# Fitting a minibinder to a Haloarcula-family endonuclease domain

How does a small protein grip a helix that mixes greasy side chains with charged and polar ones? Burying nonpolar surface pays only if the shapes match, and any polar group that loses its water needs a new partner. That is the problem posed by this site on a PD(D/E)XK endonuclease domain-containing protein from Haloarculaceae.

Target sequence: MGRNQGHVDGELAEFAVAAALVSNGCRVSYTHGEYKYDLVADADDELLRVQVKKANRDTDTPWKYRLFTDQYDEGQVDLFAGYIPESGETFYATADEVGSEFRINAKSGEEMNEHNRDLAKLVGEYTFERAVSRLRENELTEGGT

Starting minibinder, 63 residues: MLSKGEKEFEMRTRLNGKEYVLRVKITEDSIILEANGTRKEVKADINEIGAAVADFLYEVIER

The predicted pose of the binder on its target:
Amino acid sequence: MGRNQGHVDGELAEFAVAAALVSNGCRVSYTHGEYKYDLVADADDELLRVQVKKANRDTDTPWKYRLFTDQYDEGQVDLFAGYIPESGETFYATADEVGSEFRINAKSGEEMNEHNRDLAKLVGEYTFERAVSRLRENELTEGGT
Amino acid sequence: MLSKGEKEFEMRTRLNGKEYVLRVKITEDSIILEANGTRKEVKADINEIGAAVADFLYEVIER
């Protein structure tokens, strides 16, 4: 039983993501007060604003999860860190990727995606390192560079 | 110089108004967790560290 059934709340999710970020080589600070982001991750002297969101399990498809973000100050968050309480998996997406709704498959749904490639994002492809790379690539492209 | 196979760090957090000091050691195929006098070794991949930490702290809080 690796899953916590009853009591993974926002505080545990934030700490779990913070530990994952530290394990990726970041230094991490918590925000206090009314910020749009929960954490600041220092990744090689680049400060990233990270908002932690618990991923909501689909009722009919137990390996599919969603992030819901509908409040914006779009210049206030660099990355969303999704946390799947049922498996403990974390994934990272840029604010641009998430939009108003973001759907992703837990590792348990990896096999289901081989037959339907245009519908599937996989947790294993949304690592911190890859999300930071996508963030940096998007900023270069969007800046008209 | 830390290698990908081993990392060791300490973090502080506050849960339900109580402070916890968590120590984490990551080996090639396990995660060793320690807080408030309790120690647990979990056979898990590094990308499962979030689950390992959350489950461990939930157990520590319940005690």

Each step mutates the parent sequence, meaning the best design so far, and is compared with it. The structures and binding effects are all computed rather than measured, and they may be mistaken.

Step 1. Does L22F+A51E bind more tightly or more loosely than the parent sequence? Result: More loosely, by prediction. The binder gains an aromatic ring on its second strand and a negative charge on its helix. Neither the starting design nor this variant has a reliably modelled position on the target, so contacts cannot explain the loss.

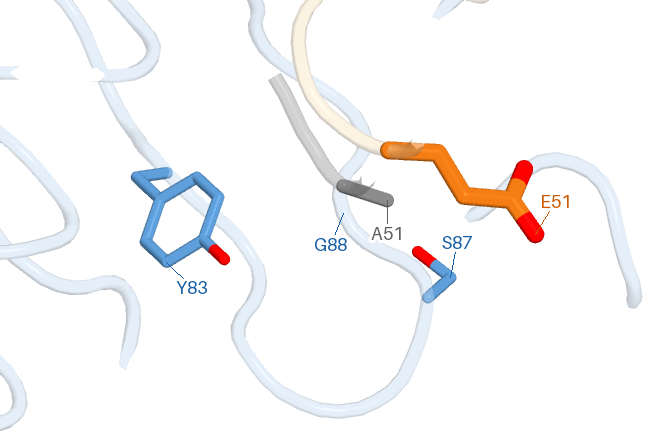
A51E near target Tyr83, Ser87 and Gly88, with the old side chain in gray, the new one in orange and target residues in blue. Each close-up shows one of several predicted models, with close polar atoms joined by dashes; the text goes by what most predictions agree on, which may be fewer bonds.

Step 2. Is M11F predicted to strengthen or weaken binding? Result: Predicted to weaken it. A flexible methionine on the binder's first strand becomes a rigid phenylalanine. The ring may be harder to accommodate, but with both complexes uncertain, that is only a guess.

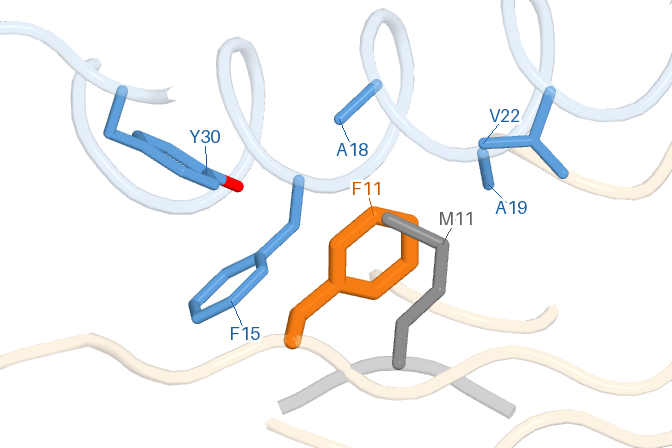
M11F with target Phe15, Ala18, Ala19, Val22 and Tyr30.

Step 3. Is N16D+Y58R worse at binding than the parent sequence? Result: No, it is predicted to be better. The binder now takes up a well-defined position. Arg58, on its helix, forms a salt bridge with target Asp9 and lies against target Leu12, while Asp16, in a binder loop, meets target Val8. Arginine plausibly suits this spot because it offers both a positive tip and a hydrocarbon stem, though the two mutations are not tested apart. Both are carried forward.

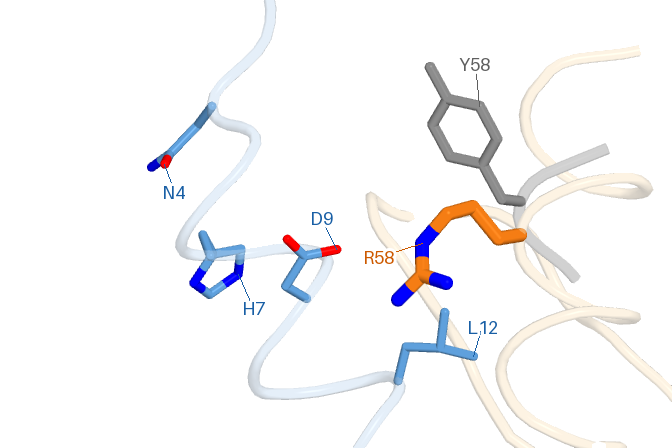
Y58R with target Asn4, His7, Asp9 and Leu12.

Step 4. How does L15Y+R58M rate: better binder, worse binder or equivalent? Result: A worse binder, as modelled. In the parent sequence, first-strand Leu15 rests against target Glu11 and Leu12, and tyrosine needs more room. Methionine keeps a long side chain at binder position 58 but cannot form the salt bridge to target Asp9. Either change could hurt, and the variant's placement is uncertain.

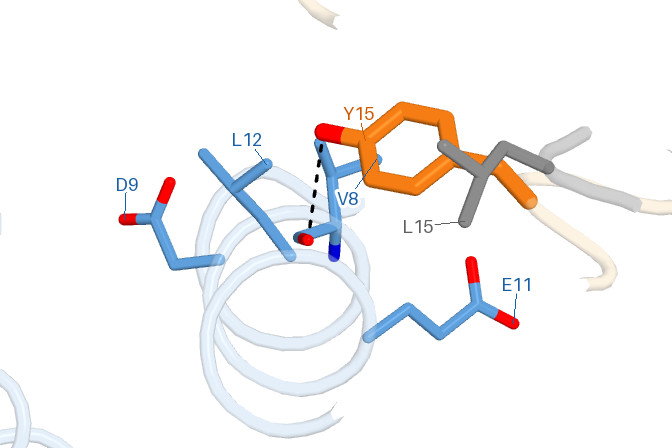
L15Y beside target Val8, Asp9, Glu11 and Leu12.

Step 5. Which binds more strongly, R12H+I46Y or the parent sequence? Result: The parent sequence is predicted to. Its Arg12, on the first strand, only grazes target Phe15, and its Ile46, on the helix, brushes target Ser23 and Asn24. Such light contacts do little to explain why the two rings fare worse, and the variant offers no dependable complex to inspect.

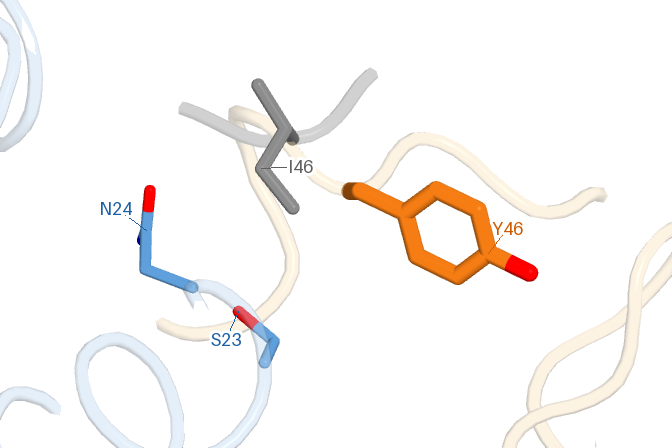
I46Y next to target Ser23 and Asn24.

Step 6. After L15Q+G50S, does the binder attach better than before? Result: No, it is predicted to attach far less well. Gly50 on the binder's helix sits just within reach of target Ala16, Ala20, Gly88 and Thr90, so even serine may crowd it. Glutamine also puts a polar amide where binder Leu15 meets target Glu11 and Leu12. No clear binding arrangement emerges, and the blame cannot be divided.

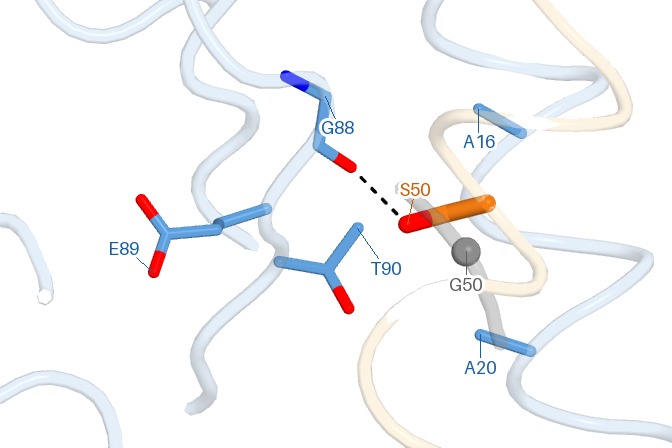
G50S among target Ala16, Ala20, Gly88, Glu89 and Thr90.

Step 7. Does K7R+N47R hold the target more tightly or more loosely? Result: More loosely, in the prediction. In the parent sequence, first-strand Lys7 hydrogen-bonds to the backbone of target Val22, and Asn47 on the helix leans on target Thr127. Arginine can donate hydrogen bonds too, but its broad tip may fit poorly at one or both sites. The modelled complex is too uncertain to say which.

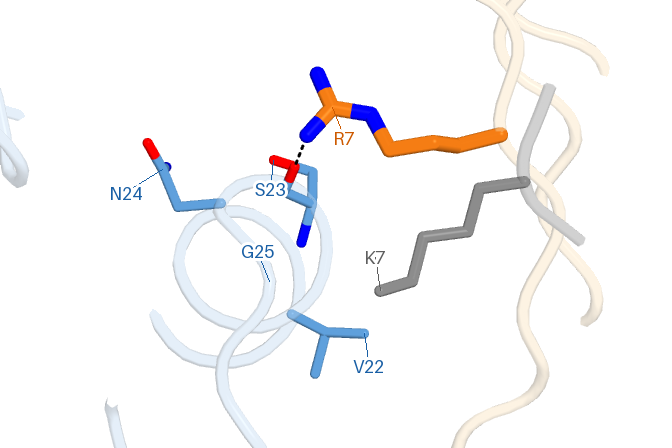
K7R near target Val22, Ser23, Asn24 and Gly25.

Step 8. Is T13V+I61V expected to strengthen or weaken binding? Result: Expected to weaken it. Binder Thr13, on the first strand, sits against target Phe15, while Ile61 on the binder's helix just reaches target Val8. Swapping threonine's hydroxyl for a methyl looks reasonable beside a ring, and shortening Ile61 affects only a marginal contact. These contacts leave the loss unexplained, and the variant cannot be placed reliably.

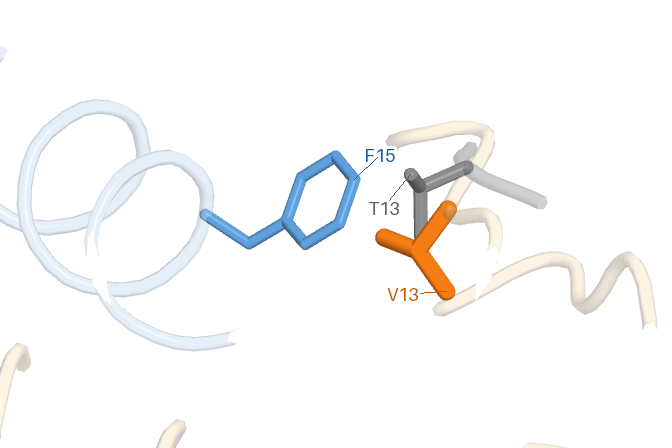
T13V beside target Phe15.

Step 9. Is G50H worse at binding than the parent sequence? Result: Yes, it is predicted to be far worse. This mutation stands alone, so the effect belongs to binder position 50. Having no side chain, glycine probably lets the binder's helix lie close to target Ala16, Ala20, Gly88 and Thr90. A histidine ring would be expected to wedge those surfaces apart, which fits the loss of a well-defined complex.

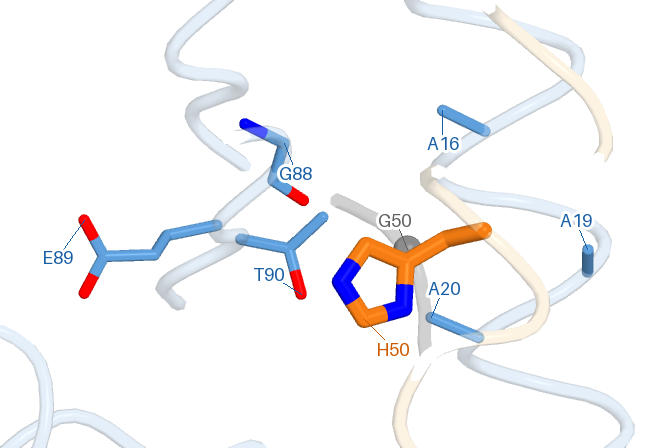
G50H with target Ala16, Ala19, Ala20, Gly88, Glu89 and Thr90.

Step 10. Is F9L+L22E a better binder, a worse binder or equivalent? Result: A much worse binder, by prediction. In the parent sequence, first-strand Phe9 covers target Ala19, Val22 and Ser23, and second-strand Leu22 contacts target Phe15. One mutation shrinks a nonpolar side chain, and the other puts a charge where it may have to shed water. Both are plausible costs, though the variant's own contacts are uncertain.

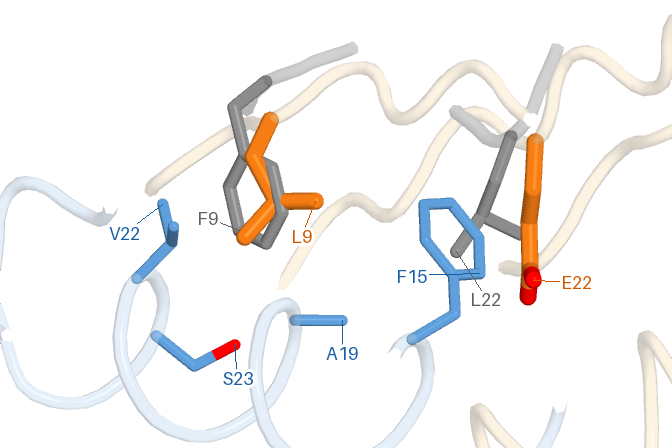
F9L+L22E, with the variant overlaid on the earlier design's pose, near target Phe15, Ala19, Val22 and Ser23.

Step 11. Between L57V and the parent sequence, which binds more strongly? Result: The parent sequence, as computed. Leu57 reaches from the binder's helix to target Leu12 and Phe15. Valine is equally nonpolar in character but shorter, and its branching near the backbone suits helices less well. Lost reach or a less stable helix could explain why the variant finds no clear placement.

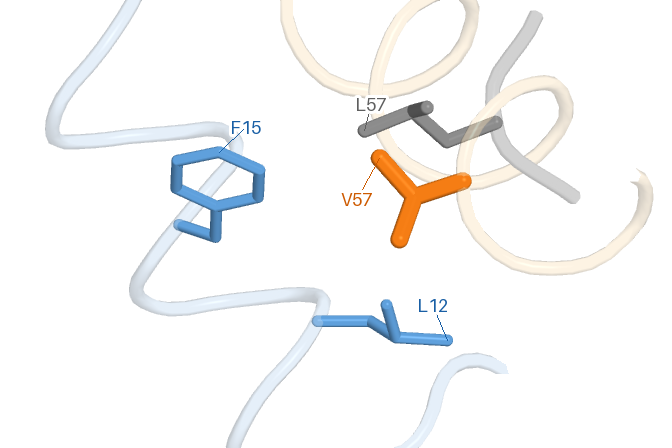
L57V with target Leu12 and Phe15.

Step 12. Does the binder attach better after T13K+G50I? Result: No, predicted attachment is far poorer. A long, charged lysine replaces binder Thr13 beside target Phe15, and a branched isoleucine replaces binder Gly50 opposite target Ala16 and Ala20. Crowding at position 50 would agree with step 9, but lysine may contribute, and there is no trustworthy complex to check.

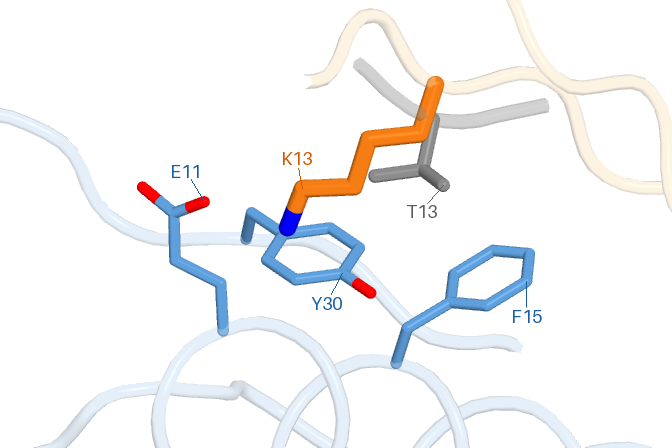
T13K, with the variant overlaid on the earlier design's pose, near target Glu11, Phe15 and Tyr30.

Step 13. Does R12S+I49V bind more tightly or more loosely than the parent sequence? Result: More tightly, by prediction. On the binder's helix, Ile49 contacts target Ser23, whereas the smaller Val49 meets both Ala20 and Ser23. Binder Ser12 skims target Phe15 just as arginine does, and binder Lys7 gains a hydrogen bond to the backbone of target Ser23. Trimming bulk may let the surfaces settle together, though neither mutation can claim that alone. Both join the parent sequence.

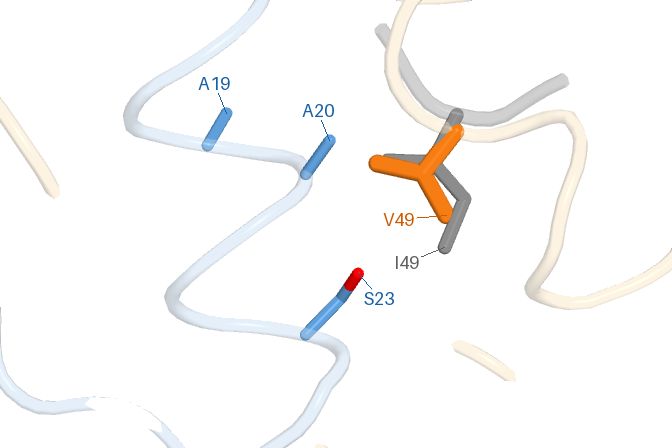
I49V with target Ala19, Ala20 and Ser23.

Step 14. Is F9W+N47P predicted to strengthen or weaken binding? Result: Predicted to weaken it greatly. Tryptophan may be too large for the patch of target Ala19, Val22 and Ser23 that binder Phe9 occupies. Proline replaces the binder asparagine that touches target Thr127, and it constrains the helix backbone. With the variant's position unresolved, either could be responsible.

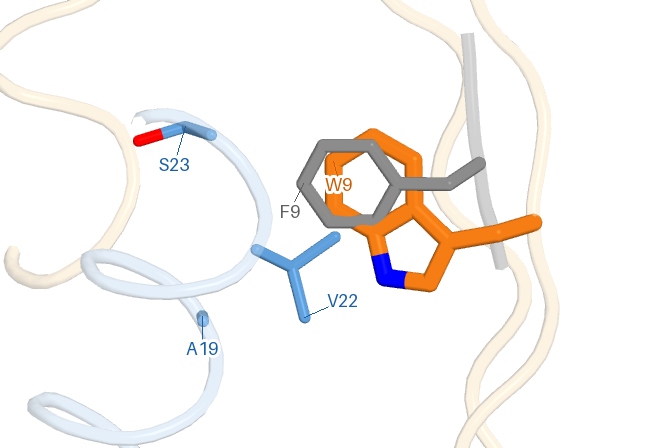
F9W beside target Ala19, Val22 and Ser23.

Step 15. Is R14Y+V53F worse at binding than the parent sequence? Result: Yes, much worse in the prediction. Val53 on the binder's helix fits against target Ala16 and Ala19, whose tiny side chains allow a close approach that phenylalanine may block. Binder Arg14, on the first strand, hardly reaches target Glu11. Crowding at position 53 seems the likelier cause, but it is not isolated and the complex is uncertain.

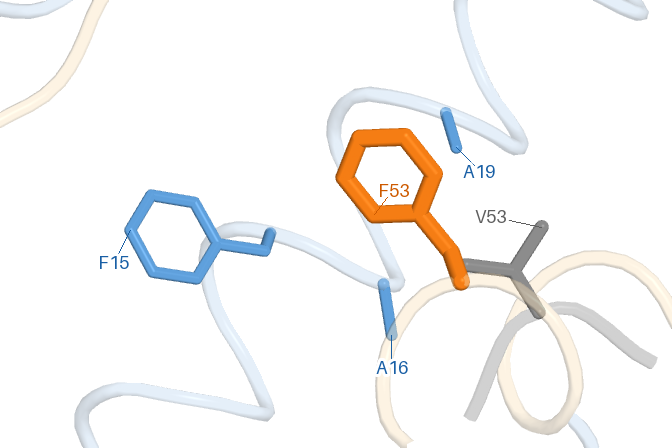
V53F with target Phe15, Ala16 and Ala19.

Step 16. How does E48D rate: better binder, worse binder or equivalent? Result: A far better binder, as modelled. On the binder's helix, both Glu48 and Asp48 form a salt bridge with target Lys107. Aspartate is one methylene shorter and may hold that pairing with less loss of freedom. Elsewhere, binder Asp16 leaves target Val8 and comes near the like charge of target Glu11, while binder Arg58 loses its contact with target Leu12. The contacts therefore do not account for so large a gain. E48D is carried forward.

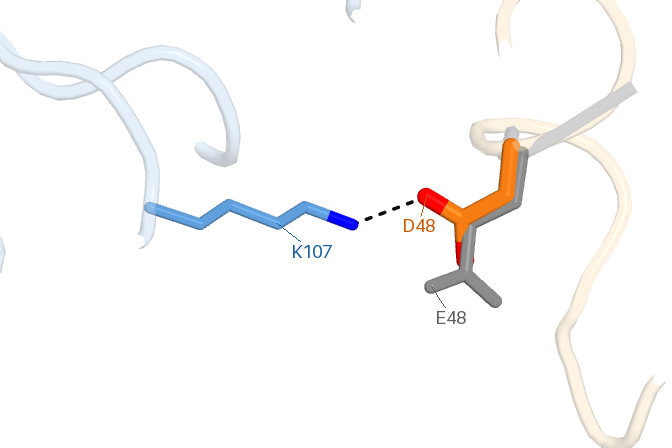
E48D next to target Lys107.

Step 17. Which binds more strongly, F9L+G50A or the parent sequence? Result: The parent sequence, by a wide predicted margin. Binder Leu9 keeps target Ala19 and Val22 but trades Ser23 for Ala18, and binder Ala50 presses on target Ala16, which glycine only skims. Binder Met11 loses target Ala19 and Val22 and picks up Tyr30. The added methyl, the lost ring or both seem to shift the fit. New contacts from binder Lys7 to target Val22 and binder Leu15 to target His7 do not compensate, nor does separating binder Asp16 from target Glu11.

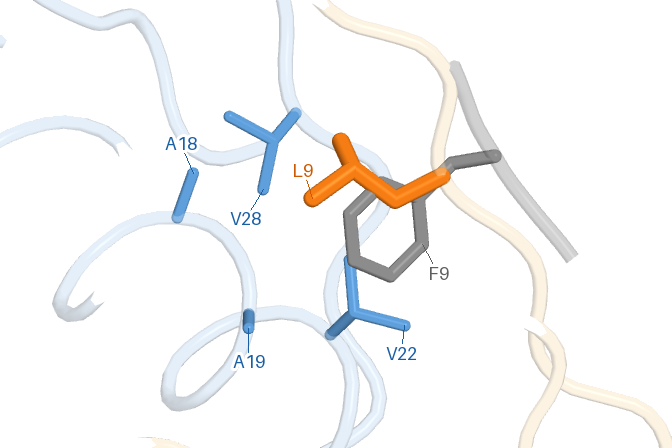
F9L, with the old binder overlaid on the new pose, near target Ala18, Ala19, Val22 and Val28.

Step 18. After M1E+A51G, does the binder attach better than before? Result: No, it is expected to attach far less well. Binder position 1, in a loop, makes no lasting target contact as either residue. Binder Ala51 lightly touches the target from Ser87 through Thr90, while Gly51 brushes only Gly88 and Thr90. Glycine may also loosen the helix. Yet binder Arg58 regains a salt bridge with target Asp9, and binder Asp16 moves clear of target Glu11, so contacts explain the large drop poorly.

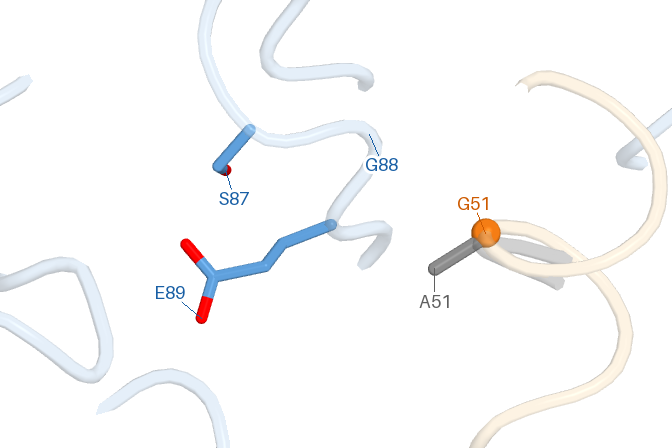
A51G beside target Ser87, Gly88 and Glu89.

Step 19. Does K7R+E8P bind more tightly or more loosely than the parent sequence? Result: Neither; it is predicted to bind about as well. On the binder's first strand, Arg7 loses lysine's hydrogen bond to the backbone of target Ser23, and position 8 has no consistent partner before or after. Meanwhile, binder Leu2 meets target Phe128, binder Ile46 meets target Asn24, and binder Asp16 forms a salt bridge with target Arg3. These changes may cancel out, and the parent sequence stays.

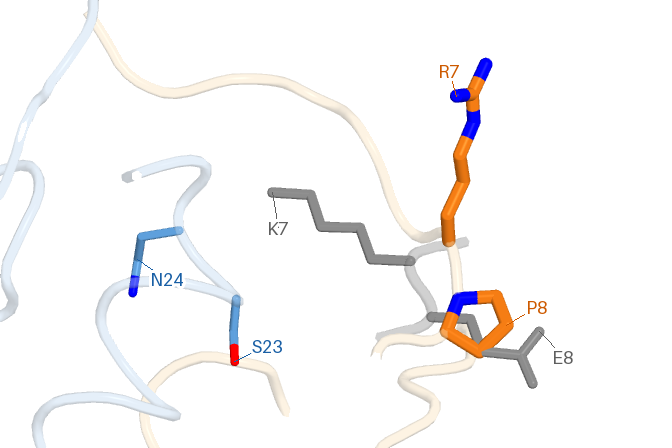
K7R+E8P near target Ser23 and Asn24.

The best design overall comes from step 16. It carries R12S+N16D+E48D+I49V+Y58R, has a confidently modelled interface and is predicted to bind far better than the start.

Final sequence: MLSKGEKEFEMSTRLDGKEYVLRVKITEDSIILEANGTRKEVKADINDVGAAVADFLREVIER

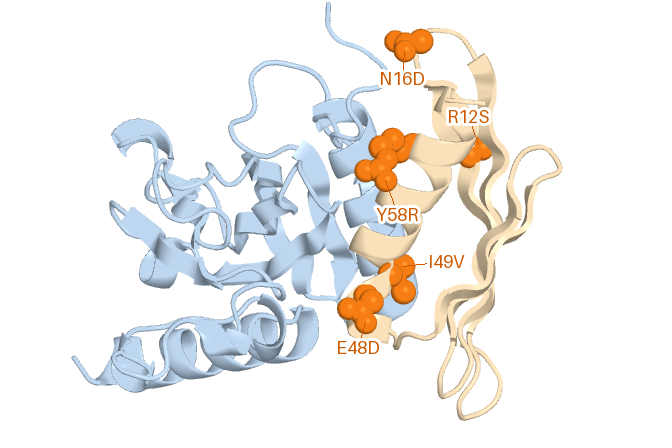
The whole final complex, with the target in pale blue, the binder in pale orange and side chains that differ from the start as orange spheres.

What does this target want from a binder? The predictions favor a largely nonpolar face fitted closely around the target helix from Leu12 to Ser23. From the binder's strands, Phe9 and Met11 cover target Ala19 and Val22, while Met11, Thr13 and Leu22 gather at target Phe15. From the binder's helix, Leu57 reaches target Leu12 and Phe15, and compact Val49 and Val53 face the target's alanines. Binder position 50 appears to need glycine: every variant that replaces it fares far worse, although only histidine is tested alone.

Around that core, the predictions favor polar partners. The clearest is a short acid at binder position 48, paired with target Lys107. In the final model, binder Lys7 hydrogen-bonds to the backbone of target Ser23, and binder Arg58 to that of target Gly6, though neither residue's contribution is isolated.

The predictions argue against bulk at binder position 50, phenylalanine at 11 and shortening Leu57 to valine. With less certainty, since the mutations come in pairs, they also disfavor resizing binder Phe9, charging position 22, enlarging Val53 and putting glycine at 51. Above all, they favor side chains sized to let the two surfaces lie close together.